Nanobody replacements against a YolD-like protein

Target, a YolD-like protein or possibly one domain of it: MAKAKVAKRPTRDEFELEELGNQLVDAKNEDSEILLTVWGRSEQVRGVIVNMDSRTRLVHVQDAEVLNKVPFMDIMRVDYPRD

Starting nanobody: QVQLQESGGGLVQAGGSLTLSCAVSGLTFGRYTMGWFRQAPGKEREFVAAIGRLGRNTYYTDSVKGRFTISRDNAKNTVFLQMNSLKPEDTAVYYCAALRGGFRRRLYRQDEYDYWGQGTQVTVSS

Structure prediction before any mutation:
Amino acid sequence: MAKAKVAKRPTRDEFELEELGNQLVDAKNEDSEILLTVWGRSEQVRGVIVNMDSRTRLVHVQDAEVLNKVPFMDIMRVDYPRD
Amino acid sequence: QVQLQESGGGLVQAGGSLTLSCAVSGLTFGRYTMGWFRQAPGKEREFVAAIGRLGRNTYYTDSVKGRFTISRDNAKNTVFLQMNSLKPEDTAVYYCAALRGGFRRRLYRQDEYDYWGQGTQVTVSS
């Protein structure tokens, strides 16, 4: 049996990815709490961006005692919490 | 009850300066992006400037860059617009507005803002 095809991350053009990067930079600059919708995860990642590591291309999101490292290319959407 | 109250408007000669203030109450001020919009007679309300919740990001419409400076004082729940080198074309009613969160493209759109002040008139004579 051939392997089942793995679901592919949605393709975004250069403009969409630049906009995403700008949103993350702006949020980090303001120490804003954000909600990330992440490809391949059922739950959003919530917290404050404490690092955007260009070497690893990981965005570090701190939520109290939990640090989430999220690949930039897996971030589908950035929102502000409304609670 | 949320209130945004602008002040500092008036009549000024071309080339002059004014500082607008907007005092904010009834919300957690440090969580809000603050903006200034203006509306000239017979025109639609247009974006002027915005400032992020800690004052680290600022945004300006092209026609005011280098002349206007937005700032905020979170201890006093106040946002400011310093207007220098004023031109007759800057004549308008200026409104402050508050938006919870917001990203660059949303900041320019008046329909994204949650709360609005009553406005203050700025008149620049030639």

The site is an acidic helix, the loop after it and a stretch near the target's C-terminus. The nanobody initially sets CDR2 against the target's Asp26 and Asn29 to Ser32, and CDR3 against the helix and the region around Tyr80. Numbering is sequential along each chain, not an antibody scheme.

Every structure and outcome here is a computed prediction, not a laboratory measurement. Each round makes one replacement in the template, the best design so far.

Q: Is N57E, in CDR2, a neutral change for predicted binding?

A: No, it is highly detrimental, and the template stays. The binder's Asn57 hydrogen-bonds to the target's Asn29 and the backbone of Asp26, and lies against Glu30. With glutamate, the complex cannot be placed reliably. A negative charge between these acidic residues would plausibly be repelled.

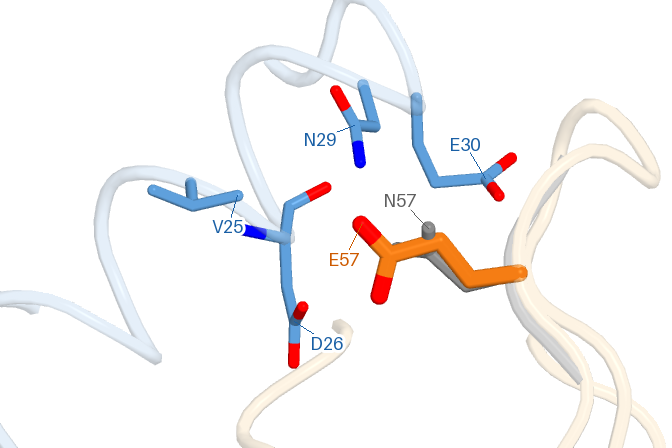
N57E laid onto the earlier pose near target Asp26, Asn29 and Glu30, with the old side chain gray, the new one orange and target residues blue. Here and below, any dashes link polar atoms that lie close in one sampled model; the text follows the consensus of the predictions, so the two can differ.

Q: Is R100I, in CDR3, likely to strengthen binding?

A: Yes, likely, and it becomes the template. Arg100 only grazes the target's Pro81, Arg82 and Asp83, whereas isoleucine packs against Tyr80 and Arg82. A compact hydrophobic group may suit this surface better than a second positive charge. The pose also shifts: the binder's Arg31 gains a salt bridge to the target's Glu33 and rests on Pro81, though it nears the like-charged Arg46, while CDR2 gives up some contacts with Asn29 and Glu30.

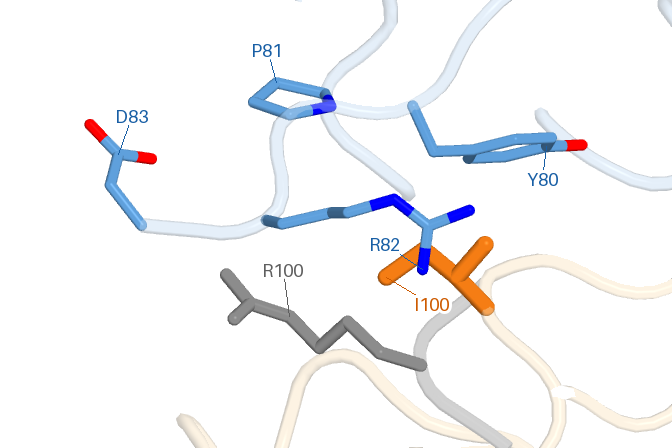
R100I beside target Tyr80, Pro81, Arg82 and Asp83.

Q: Where does G52L, in CDR2, stand relative to the template in predicted binding?

A: Behind it, so leucine is dropped. Gly52 hardly meets the target's Glu30. Leucine presses against Asp26 and Glu30, and neighboring CDR2 backbone gains hydrogen bonds to Glu30, but the binder's Arg31 loses its hold on Glu33 and Pro81. Added bulk here seems to cost contacts elsewhere.

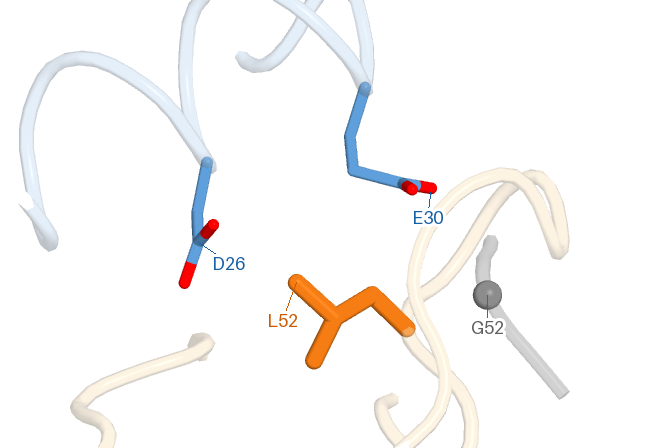
G52L beside target Asp26 and Glu30.

Q: Would F103N, in CDR3, be expected to give a better binder?

A: No, a much worse one, and the template is unchanged. Phe103 lies against the target's Gln23, while the asparagine variant yields no trustworthy arrangement. A short polar side chain probably cannot cover the helix as the ring does.

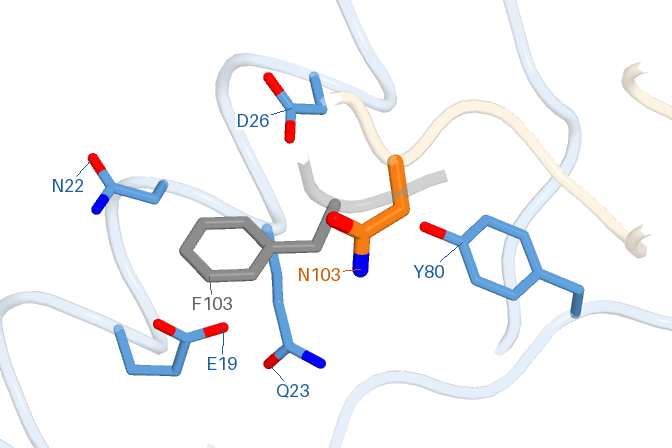
F103N near target Glu19, Asn22, Gln23, Asp26 and Tyr80.

Q: Does G102F, in CDR3, damage modelled binding?

A: It doesn't; binding is predicted to improve, and Phe102 joins Ile100 in the template. Glycine merely brushes the target's Asp26 and Tyr80. Phenylalanine packs on Asp26 and Glu30, and its backbone hydrogen-bonds to Tyr80. The binder's Arg106 also gains a salt bridge to Glu19. The ring appears to fill spare room, showing how even acidic residues can offer packing surface along their carbon atoms.

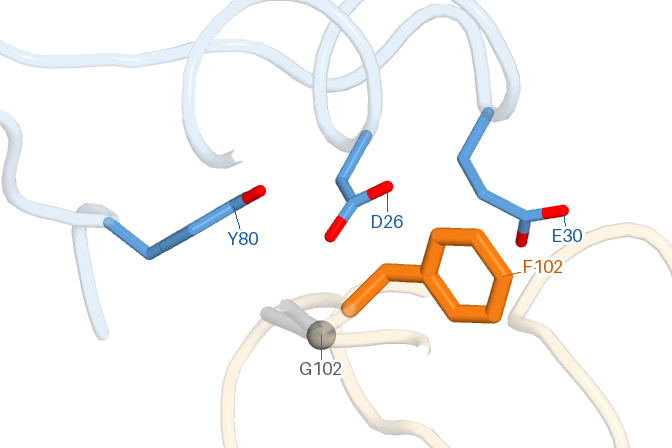
G102F beside target Asp26, Glu30 and Tyr80.

Q: Does the G52A variant, altered in CDR2, hold the target more tightly?

A: Seemingly not; its predicted grip loosens, so Gly52 stays. Alanine turns a faint touch on the target's Glu30 into packing, but the binder's Arg53 loses its backbone hydrogen bond to that residue. Even a methyl group may disturb the loop's fit.

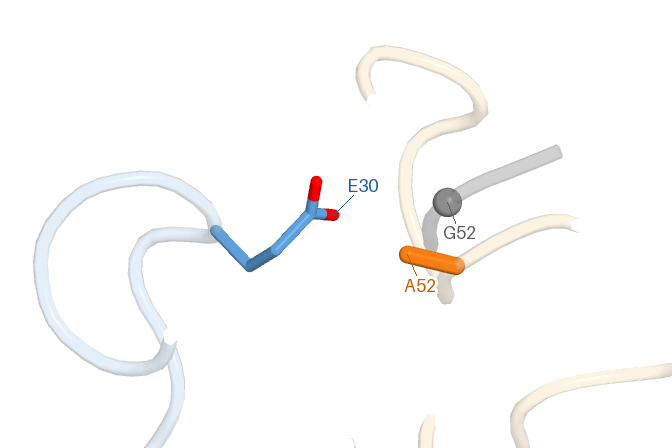
G52A beside target Glu30.

Q: Is I100Q, in CDR3, neutral as far as predicted binding goes?

A: No, it is very harmful, and Ile100 is kept. Glutamine trades packing on the target's Tyr80 and Arg82 for a hydrogen bond to the Pro81 backbone. The binder's Arg31 also stops packing on Pro81, Arg82 and Asp83. As with the original arginine, a polar side chain seems less suited to this spot than a hydrophobic one.

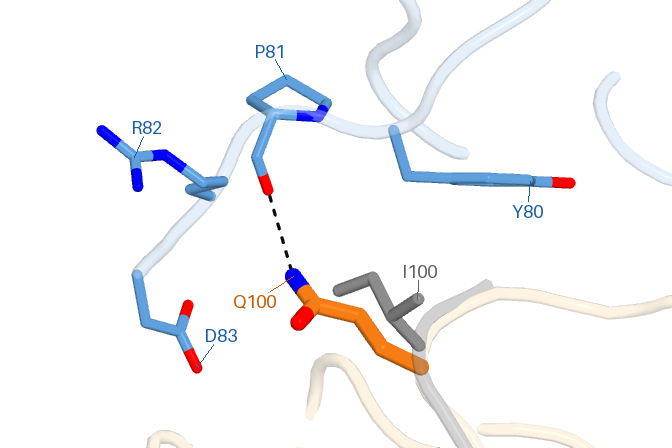
I100Q beside target Tyr80, Pro81, Arg82 and Asp83.

Q: Is L54G, in CDR2, likely to strengthen binding?

A: No, it probably weakens it, and the template stands. Leu54 rests against the target's Glu30, whereas glycine offers a backbone hydrogen bond to it. That bond apparently does not repay the lost packing, and glycine may also loosen the loop.

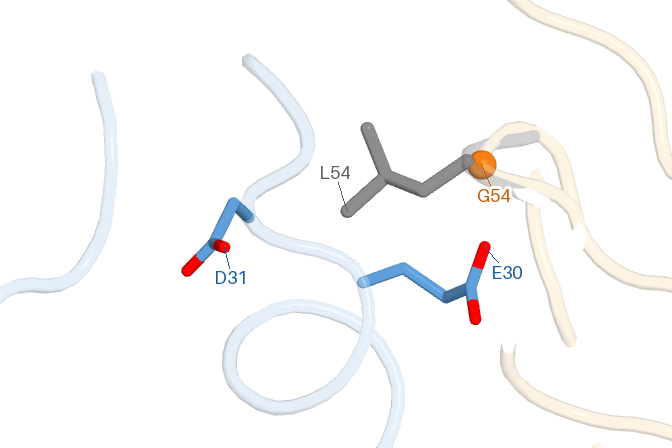
L54G beside target Glu30 and Asp31.

Q: How does F103R, in CDR3, compare with the template in predicted binding?

A: It comes out ahead, and Arg103 is carried forward with Ile100 and Phe102. In the current template Phe103 leans on the target's Tyr80. Arginine instead packs along Gln23 and forms a salt bridge with Glu19, although the binder's Arg104 loses its bridge to Asp26. Unlike asparagine, arginine is long enough to cover the helix, and its positive tip suits the acidic surroundings.

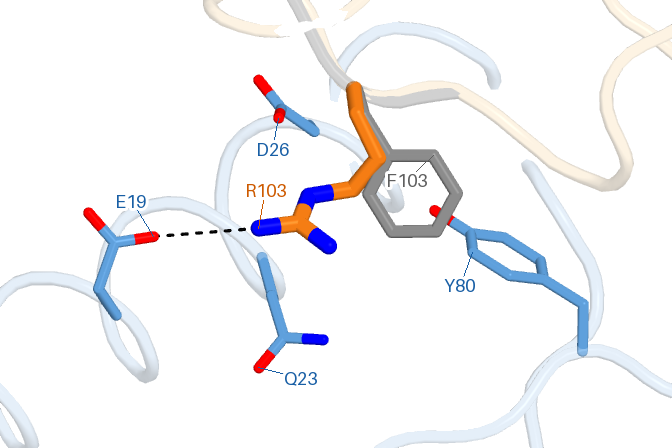
F103R near target Glu19, Gln23, Asp26 and Tyr80.

Q: Would ordering F102G, in CDR3, be expected to give a better binder?

A: No, a far poorer one, so Phe102 remains. The ring's packing on the target's Asp26 and Glu30 is removed, and no dependable binding mode emerges. Earlier templates managed with Gly102, but they had Phe103. The ring at 102 may matter more now that its aromatic neighbor is gone.

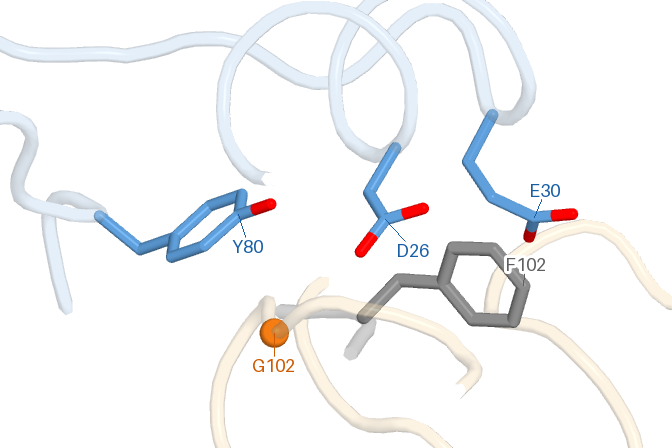
F102G laid onto the earlier pose near target Asp26, Glu30 and Tyr80.

Q: Does R31W, in CDR1, damage modelled binding?

A: It does; predicted binding suffers badly, and the replacement is discarded. The binder's Arg31 pairs with the target's Glu33, hydrogen-bonds to the Pro81 backbone and packs on Pro81 and Arg82. With tryptophan, the complex's arrangement becomes uncertain. Losing the salt bridge plausibly outweighs any relief from repulsion by the target's Arg46.

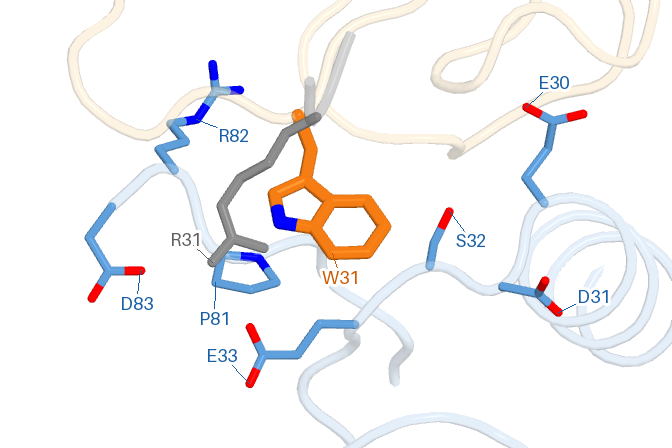
R31W laid onto the earlier pose near target Glu33, Pro81, Arg82 and Asp83.

Q: Does the G101L variant, altered in CDR3, grip the target more tightly?

A: Seemingly not; its predicted grip is far looser, and the template stays. Gly101 scarcely reaches the target's Tyr80, yet leucine leaves the binder without a convincing placement. The contacts do not explain this, though the loop may need glycine's small size or backbone freedom.

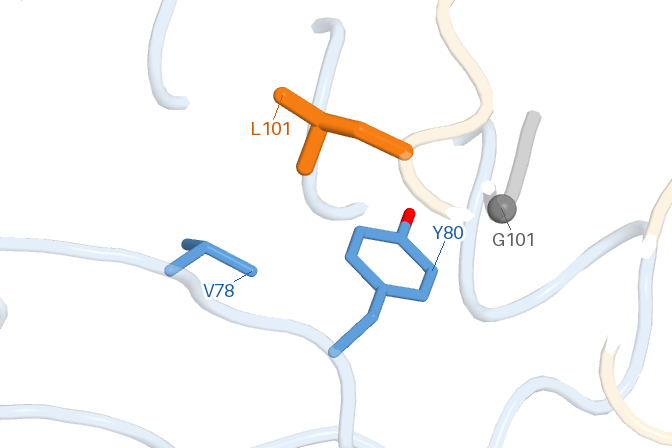
G101L near target Val78 and Tyr80.

Q: Is G52N, in CDR2, a neutral change for predicted binding?

A: No, it is strongly detrimental, and glycine is retained. Asparagine adds packing and a hydrogen bond at the target's Glu30. The binder's Arg53 gains a salt bridge to Glu30 and a hydrogen bond to Ser32, and its Thr28 meets Asp83. However, Arg53 loses its packing and backbone hydrogen bond with Glu30, plus its bond to the Asp31 backbone. Leucine, alanine and asparagine all add local contact and all fare worse, suggesting that position 52 is best without a side chain.

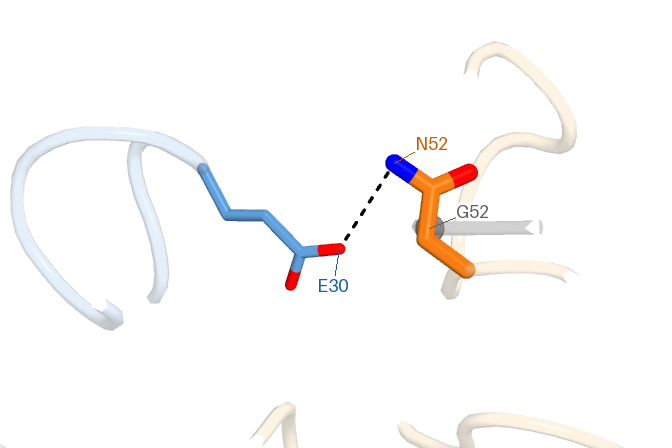
G52N beside target Glu30.

Q: Is R31F, in CDR1, likely to strengthen binding?

A: No, it probably weakens it greatly, so the binder keeps Arg31. Phenylalanine can reproduce neither the salt bridge to the target's Glu33 nor a side-chain hydrogen bond to Pro81, and the prediction settles on no reliable complex. Together with tryptophan, this suggests that aromatic packing cannot substitute for arginine's polar interactions.

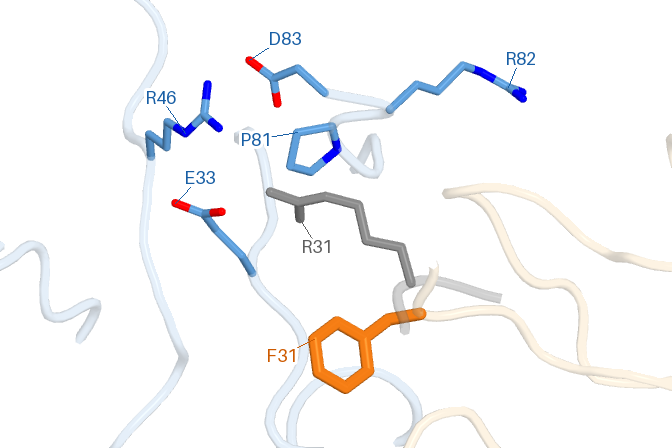
R31F laid onto the earlier pose near target Glu33, Arg46, Pro81 and Arg82.

Q: Where does R103T, in CDR3, stand against the template in predicted binding?

A: Far behind, and Arg103 stays. Threonine only skims the target's Gln23, Asp26 and Tyr80. Both position 103 and the binder's Arg106 lose their salt bridges to Glu19, and Arg104's renewed bridge and packing with Asp26 do not compensate. Like asparagine, threonine is probably too short.

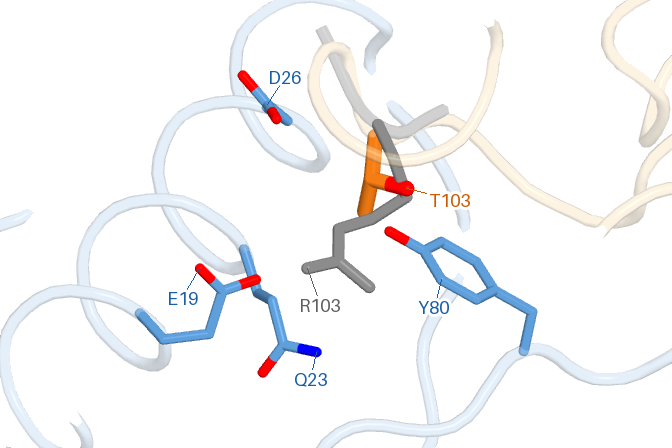
R103T near target Glu19, Gln23, Asp26 and Tyr80.

Q: Would R53Q, in CDR2, be expected to yield a better binder?

A: No, a much weaker one, and the template holds. Arg53 hydrogen-bonds to the backbone of the target's Glu30 and Asp31 and packs on Glu30 and Ser32. The glutamine variant finds no credible seat. Though it can donate hydrogen bonds, glutamine lacks the reach and positive charge that this acidic loop seems to favor.

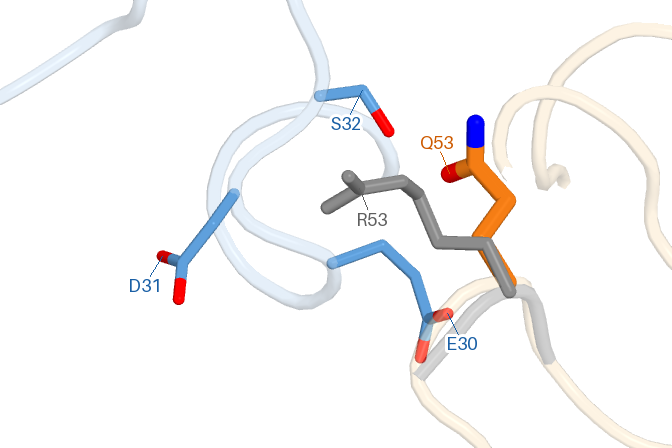
R53Q laid onto the earlier pose near target Glu30, Asp31 and Ser32.

Q: Does N57K, in CDR2, damage modelled binding?

A: It does; predicted binding falls sharply, so lysine is not adopted. Asn57 hydrogen-bonds to the target's Glu30, while lysine makes only glancing contact with Asn29 and Glu30. The binder's Arg56 loses its links to Asn29 and Asp31, and Leu54 comes off Asp31, despite gains at Thr28 and Arg53. Since both charges fare badly here, asparagine's compact hydrogen-bonding shape probably matters more than charge.

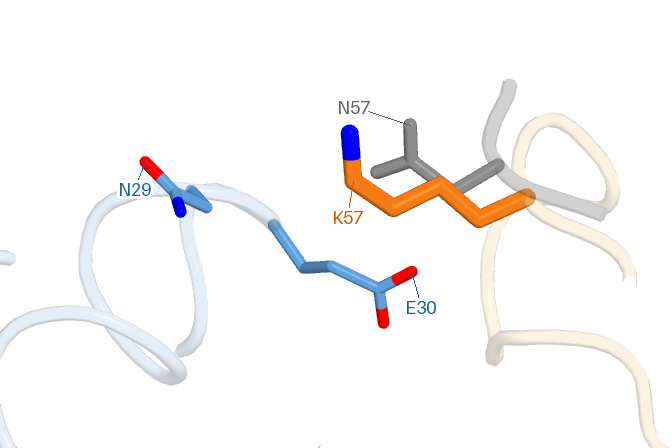
N57K beside target Asn29 and Glu30.

The best design overall is R100I+G102F+F103R, predicted to bind far better than the start, with a confidently modelled interface: QVQLQESGGGLVQAGGSLTLSCAVSGLTFGRYTMGWFRQAPGKEREFVAAIGRLGRNTYYTDSVKGRFTISRDNAKNTVFLQMNSLKPEDTAVYYCAALIGFRRRRLYRQDEYDYWGQGTQVTVSS

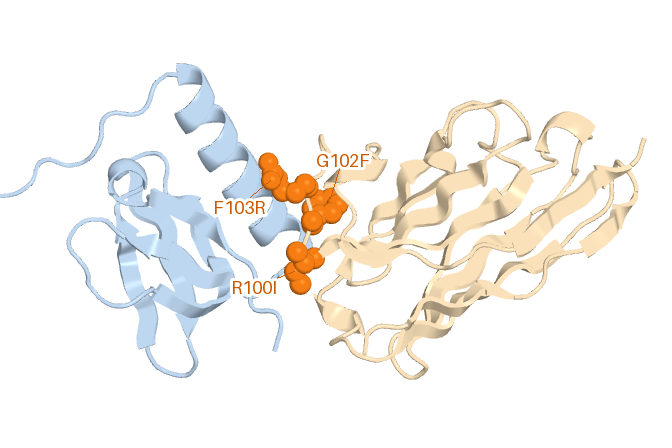
The whole final complex, with the target pale blue, the binder pale orange and side chains that differ from the start as orange spheres.

The predictions favor a binder that combines positive charge with close packing. In CDR3, they favor a hydrophobic Ile100 against the target's Tyr80 and Arg82, an aromatic Phe102 over Asp26 and Glu30, and a long, basic Arg103 reaching past Gln23 to Glu19. The binder's Arg105, Arg106 and Asp114 add salt bridges to Glu18, Glu19 and Arg82 respectively, though these positions go untested.

Around the target's loop, the predictions favor the binder's Arg31 for Glu33, Arg53 for the backbone of Glu30 and Asp31, Leu54 for packing and a small, neutral Asn57 for hydrogen bonding to Glu30. The binder's Arg56, also untested, pairs with Asp31.

They disfavor enlarging the binder's Gly52 or Gly101, stripping the side chain from 54 or 102, aromatics at 31, glutamine at 53 or 100, either charge at 57 and short polar residues at 103. A new contact appears to help only when it is worth more than those it displaces.